The starting design is a nanobody of 115 residues, modelled with its CDR2 and CDR3 loops resting against a helix-turn-helix protein from Bacteroidota. All structures and binding outcomes described here are computed predictions, not measurements.

Target sequence: MLRVKEVAKSKNISLEQLANILQINRVTLSRTINGNPTVETLTKIANALDVEINELFSSSKGNTKLHGYVEYKNEVYRINSKKDLENLLDVVNP

Starting nanobody: QLQLVESGGGLVQAGGSMRLSCAASRNTEHMSVGWHRQAPGKQRELVAKILLSITDYADSVKGRFTISRDNTKNTVYLQMNSLKVEDTAVYYCAAEDFYRGAWYWGQGTQVTVSS

Residues are numbered sequentially along each chain, not by an antibody scheme. Three binder side chains gather around target I21: L51, L52, which also meets target Q17, and F98, which extends to target N47 and A48. Binder I54 lies against target I13, while binder Y99 covers target L22 and Q23 and makes a backbone hydrogen bond to target K44. Target D50 forms a salt bridge with binder K49 but also sits near the like charge of binder D56. Each design is built on, and compared with, the best one so far, called the reference.

The first design combines K49H and L52Q, which greatly weaken the predicted interaction. Histidine is shorter than lysine and mostly neutral, a poor partner for target D50, and glutamine brings a polar amide to the hydrophobic target I21. Either could be responsible, but the model finds no reliable placement for this binder. The starting design remains the reference.

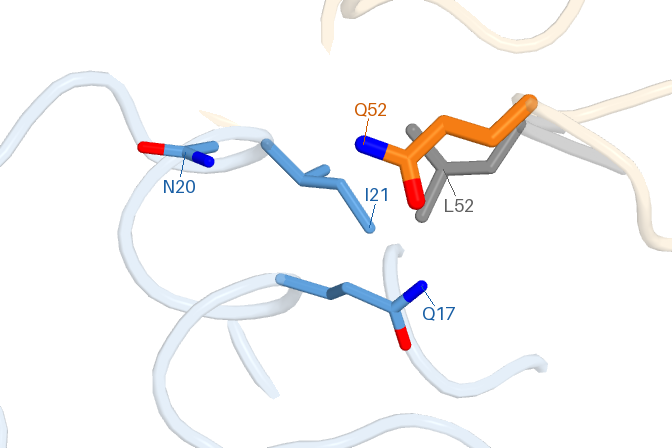
L52Q overlaid on the reference pose near target Q17, N20 and I21, with the old side chain gray, the new one orange and target residues blue. Each close-up shows one of several predicted models, with close polar atoms joined by dashes; the discussion ignores those that don't recur across predictions.

Against the target, the design with L52D and Y99F is predicted to perform far worse than the reference. Its pose is uncertain, so the cause must be inferred. Phenylalanine removes only a hydroxyl, whereas aspartate puts a charge where leucine met target Q17 and I21, which seems the harsher change.

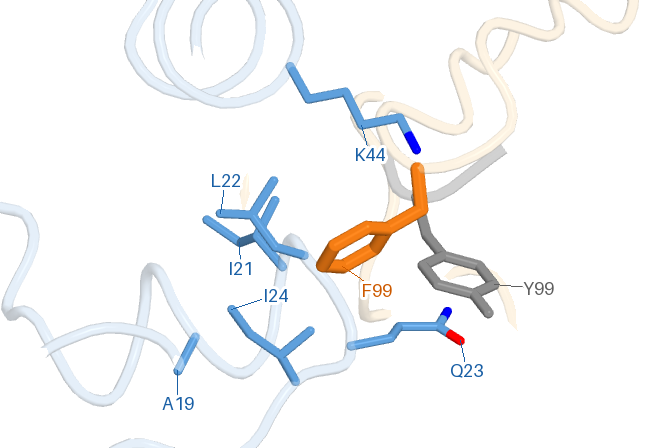
Y99F overlaid on the reference pose, beside target L22, Q23 and K44.

With H30Y and I54N, predicted affinity improves greatly. In CDR1, histidine only grazed target N20 and I21; the longer tyrosine lies against both and hydrogen bonds to N20. Binder N54 trades the contact with target I13 for a hydrogen bond to the backbone of target K11, and binder L52 loses its contact with target I21. The new interactions appear to outweigh the lost packing, although the two substitutions cannot be credited separately. Both are carried forward.

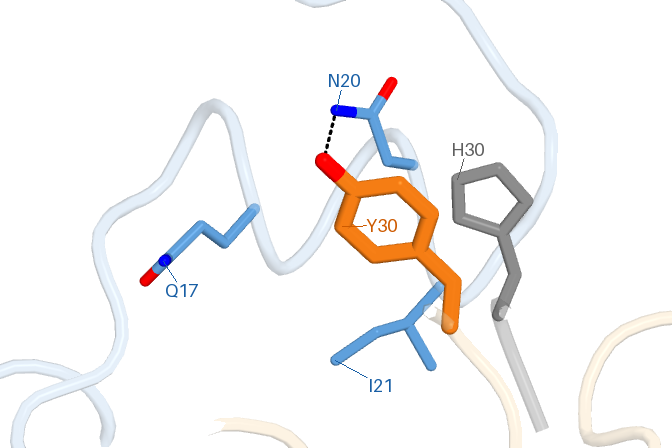
H30Y beside target Q17, N20 and I21.

The joint effect of S53N and Y99S is to strengthen the modelled interaction. Serine at 99 keeps the packing against target L22 and Q23 and the backbone hydrogen bond to target K44, and it adds a hydrogen bond to Q23. Asparagine at 53 gives up a faint contact with target N12. The added bond is the more plausible source of the gain, suggesting that this site needs no aromatic ring. This design becomes the reference.

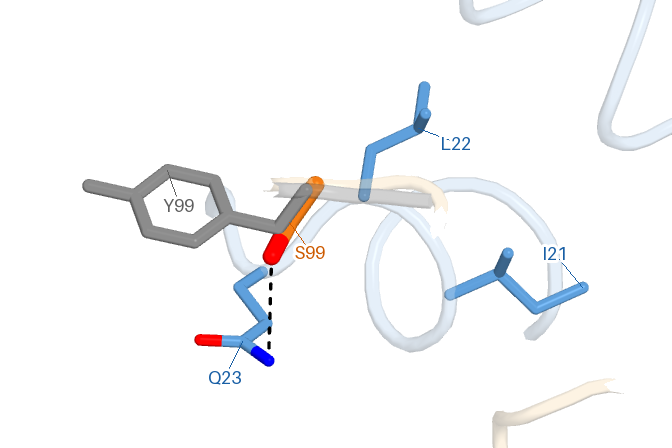
Y99S beside target I21, L22 and Q23.

The design carrying Y30V and S99Y fares far worse than the reference in the prediction, and its position on the target is unresolved. Valine cannot reproduce the tyrosine's hydrogen bond to target N20, and the serine that bonded to target Q23 is gone. Since earlier designs docked with Y99, suspicion falls mainly on position 30.

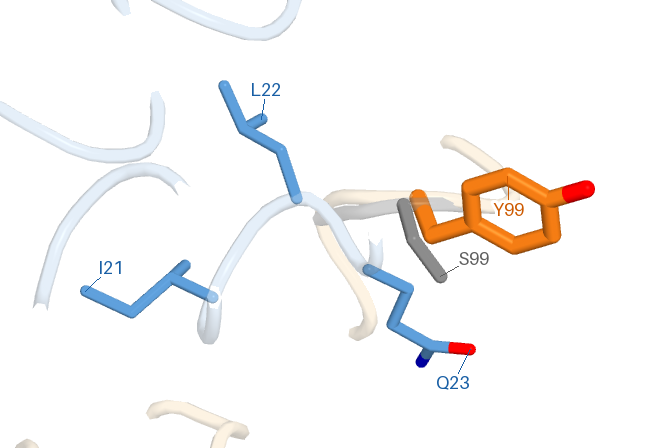
S99Y beside target I21, L22 and Q23.

Next come L51I and S99L, and computed affinity falls sharply. Isoleucine moves a branch closer to the backbone in a side chain that rests on target I21, while leucine replaces a small hydroxyl group with hydrocarbon bulk beside target Q23. No dependable pose emerges to show which matters more.

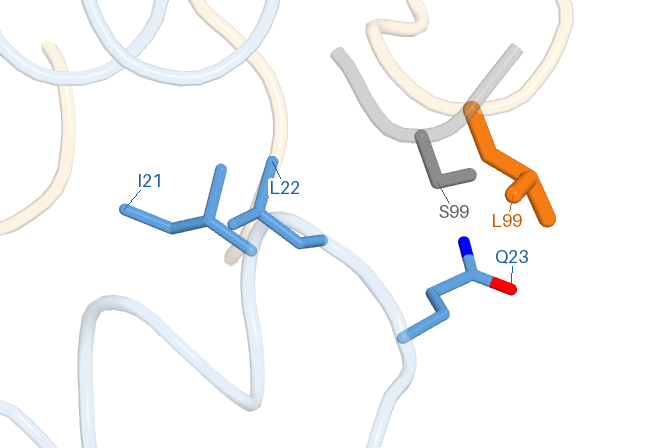
S99L with target I21, L22 and Q23.

Together, N54Y and F98M greatly weaken predicted binding, leaving no well-defined complex. In the reference, the compact amide of N54 bonds to the backbone of target K11, and the ring of F98 spans target I21, N47 and A48. Tyrosine may be too long for the first role, and flexible methionine may lack the flat face for the second.

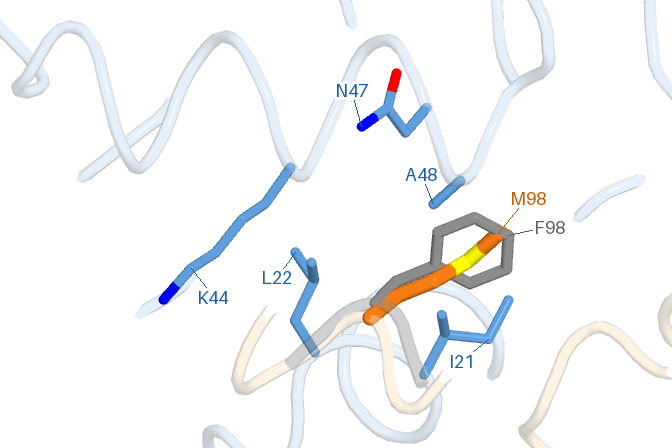
F98M among target I21, L22, K44, N47 and A48.

The design with L51I and D56N is predicted to perform worse than the reference. Binder I51 still rests on target I21, and N56 replaces the like-charge pairing with a hydrogen bond to target D50. These contacts look favorable and do not explain the loss. Isoleucine, present in two designs that fall behind, may fit less well than leucine, but it is never tested alone.

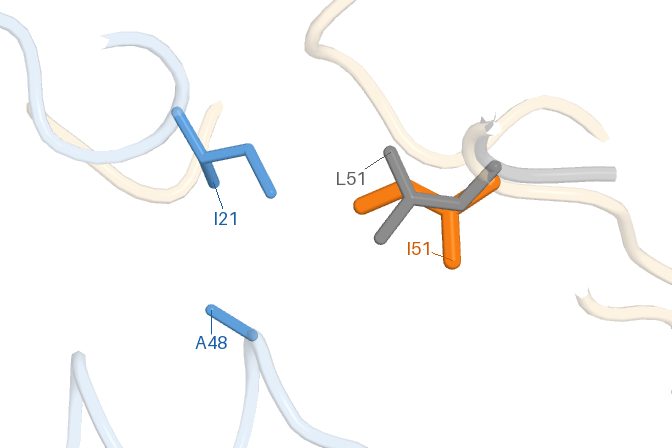
L51I beside target I21 and A48.

For Y30I with F98W, expected affinity is much lower, and the binder cannot be placed with confidence. Isoleucine, like valine, offers neither a ring nor a hydroxyl to target N20 and I21. Tryptophan keeps position 98 aromatic, but its larger ring system may not fit the space by target I21, N47 and A48.

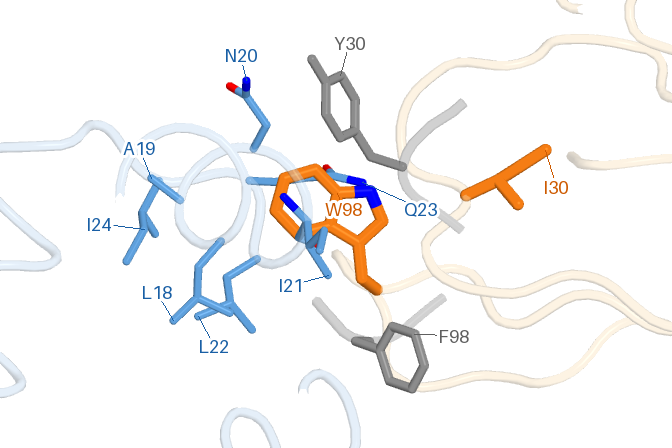
F98W and Y30I overlaid on the reference pose, along target L18 to I24.

Pairing N54Y with F98W severely weakens the computed interaction. Both substitutions enlarge side chains that already have partners, the backbone of target K11 for one and the surface around target A48 for the other. Crowding is a reasonable guess, though there is no trustworthy pose to confirm it.

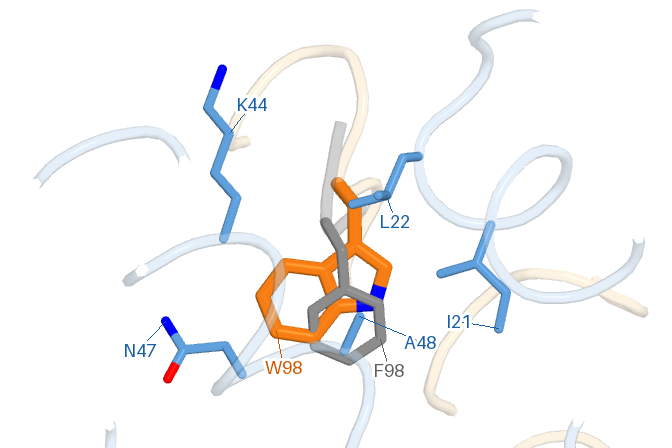
F98W among target I21, L22, K44, N47 and A48.

The design bearing N53S and G101S outperforms the reference in the prediction. Neither old residue held a steady contact with the target. The restored S53 brushes target N12, and S101 lightly touches target K44. Such faint contacts hardly explain the gain; replacing glycine might also steady CDR3 by limiting its backbone freedom. Both serines pass into the new reference.

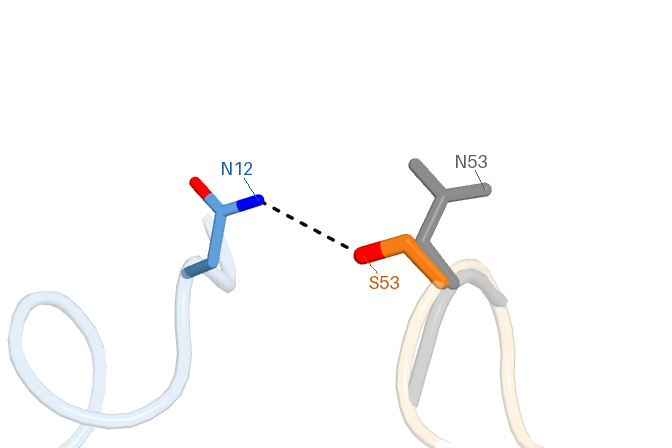
N53S beside target N12.

With K49Q and D97E, predicted affinity drops steeply and the binding geometry becomes uncertain. Neutral glutamine cannot keep the salt bridge to target D50, while glutamate lengthens a side chain that only skimmed target Q23. The loss of lysine's charge is the likelier cause, in keeping with the design that carried K49H.

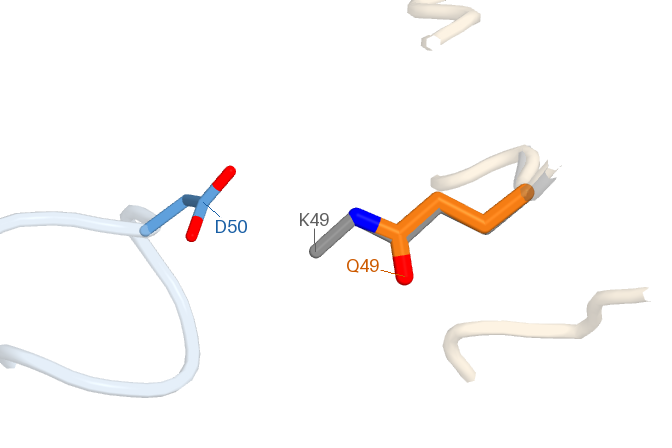
K49Q overlaid on the reference pose, beside target D50.

The substitutions L51F and F98L greatly weaken the modelled interaction. They exchange an aliphatic and an aromatic side chain on target I21, leaving the overall composition unchanged, yet no convincing pose results. This suggests that the patch is sensitive to the shape at each position, and that hydrophobic character alone is not enough.

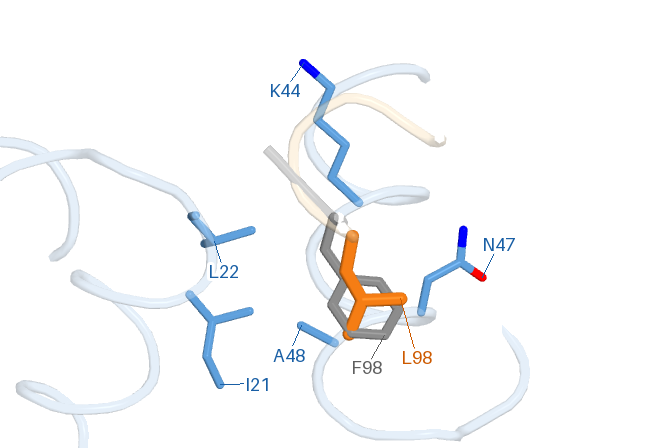
F98L among target I21, L22, K44, N47 and A48.

Against the target, the design with L52Q and F98W is expected to do far worse than the reference. Binder L52 by now lies against target I13 and Q17, where glutamine would offer less nonpolar surface, and tryptophan again enlarges the ring beside target I21. The new contacts cannot be read reliably. Each substitution has already appeared in a heavy predicted loss, so neither can be singled out.

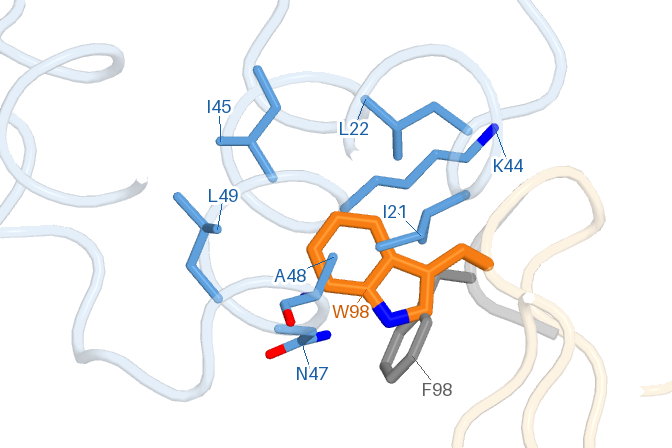
F98W overlaid on the reference pose, near target I21, L22, K44, N47 and A48.

When Y30L and L51Q are introduced, computed affinity is greatly reduced, with no settled placement of the binder. Leucine at 30 cannot hydrogen bond to target N20 through its side chain, and glutamine at 51 makes a hydrophobic contact polar. Both probably erode the cover over target I21.

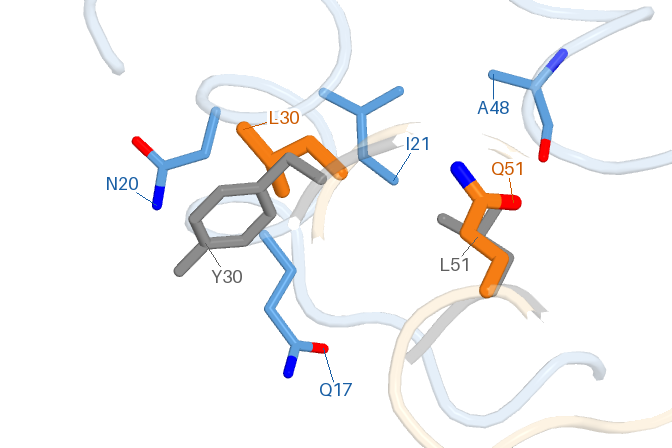
Y30L and L51Q overlaid on the reference pose, near target Q17, N20, I21 and A48.

The combination of S53G and S101G weakens predicted binding. The light contacts with target N12 and K44 disappear, and neither glycine finds a steady partner. Added flexibility in the two loops may contribute as well, since a mobile loop pays more to adopt one bound shape. The reference keeps its serines.

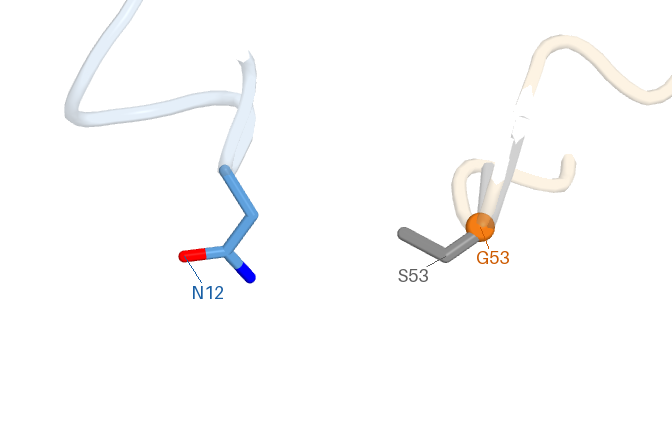
S53G beside target N12.

The best design overall is the one produced by N53S and G101S. It differs from the start by H30Y, I54N, Y99S and G101S, has a confidently modelled interface, and is predicted to bind far better than the starting nanobody.

Final sequence: QLQLVESGGGLVQAGGSMRLSCAASRNTEYMSVGWHRQAPGKQRELVAKILLSNTDYADSVKGRFTISRDNTKNTVYLQMNSLKVEDTAVYYCAAEDFSRSAWYWGQGTQVTVSS

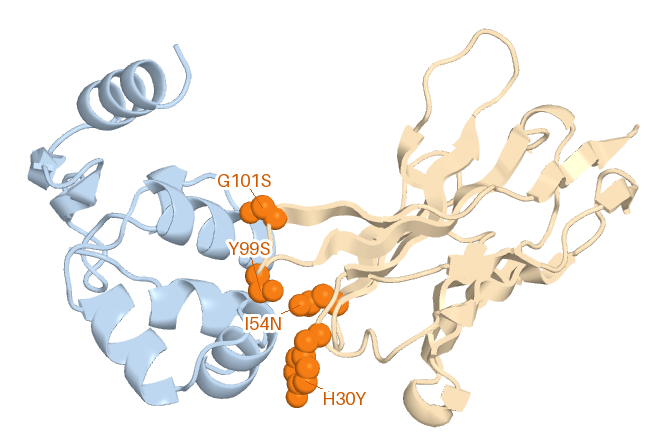
The final complex, with the target pale blue, the binder pale orange and the side chains that differ from the start shown as orange spheres.

The predictions favor a binder that fits closely around the helical target residue I21, using tyrosine at 30, leucine at 51 and phenylalanine at 98. The tyrosine also hydrogen bonds to target N20, and leucine at 52 extends the packing to target I13 and Q17. Around this center they favor polar partners: lysine at 49 for target D50, asparagine at 54 for the backbone of target K11, and serine at 99 for target Q23, with its backbone hydrogen bond to target K44 preserved. At the rim, a pair of serines at 53 and 101 is preferred to a pair of glycines.

The predictions disfavor designs that remove the positive charge at 49, put an aliphatic side chain at 30, make 52 polar, place bulky residues at 54 or 99, or reshape 51 or 98, even with another hydrophobic residue. Because every design changes two positions at once, these preferences are firmer for the combinations than for any single substitution.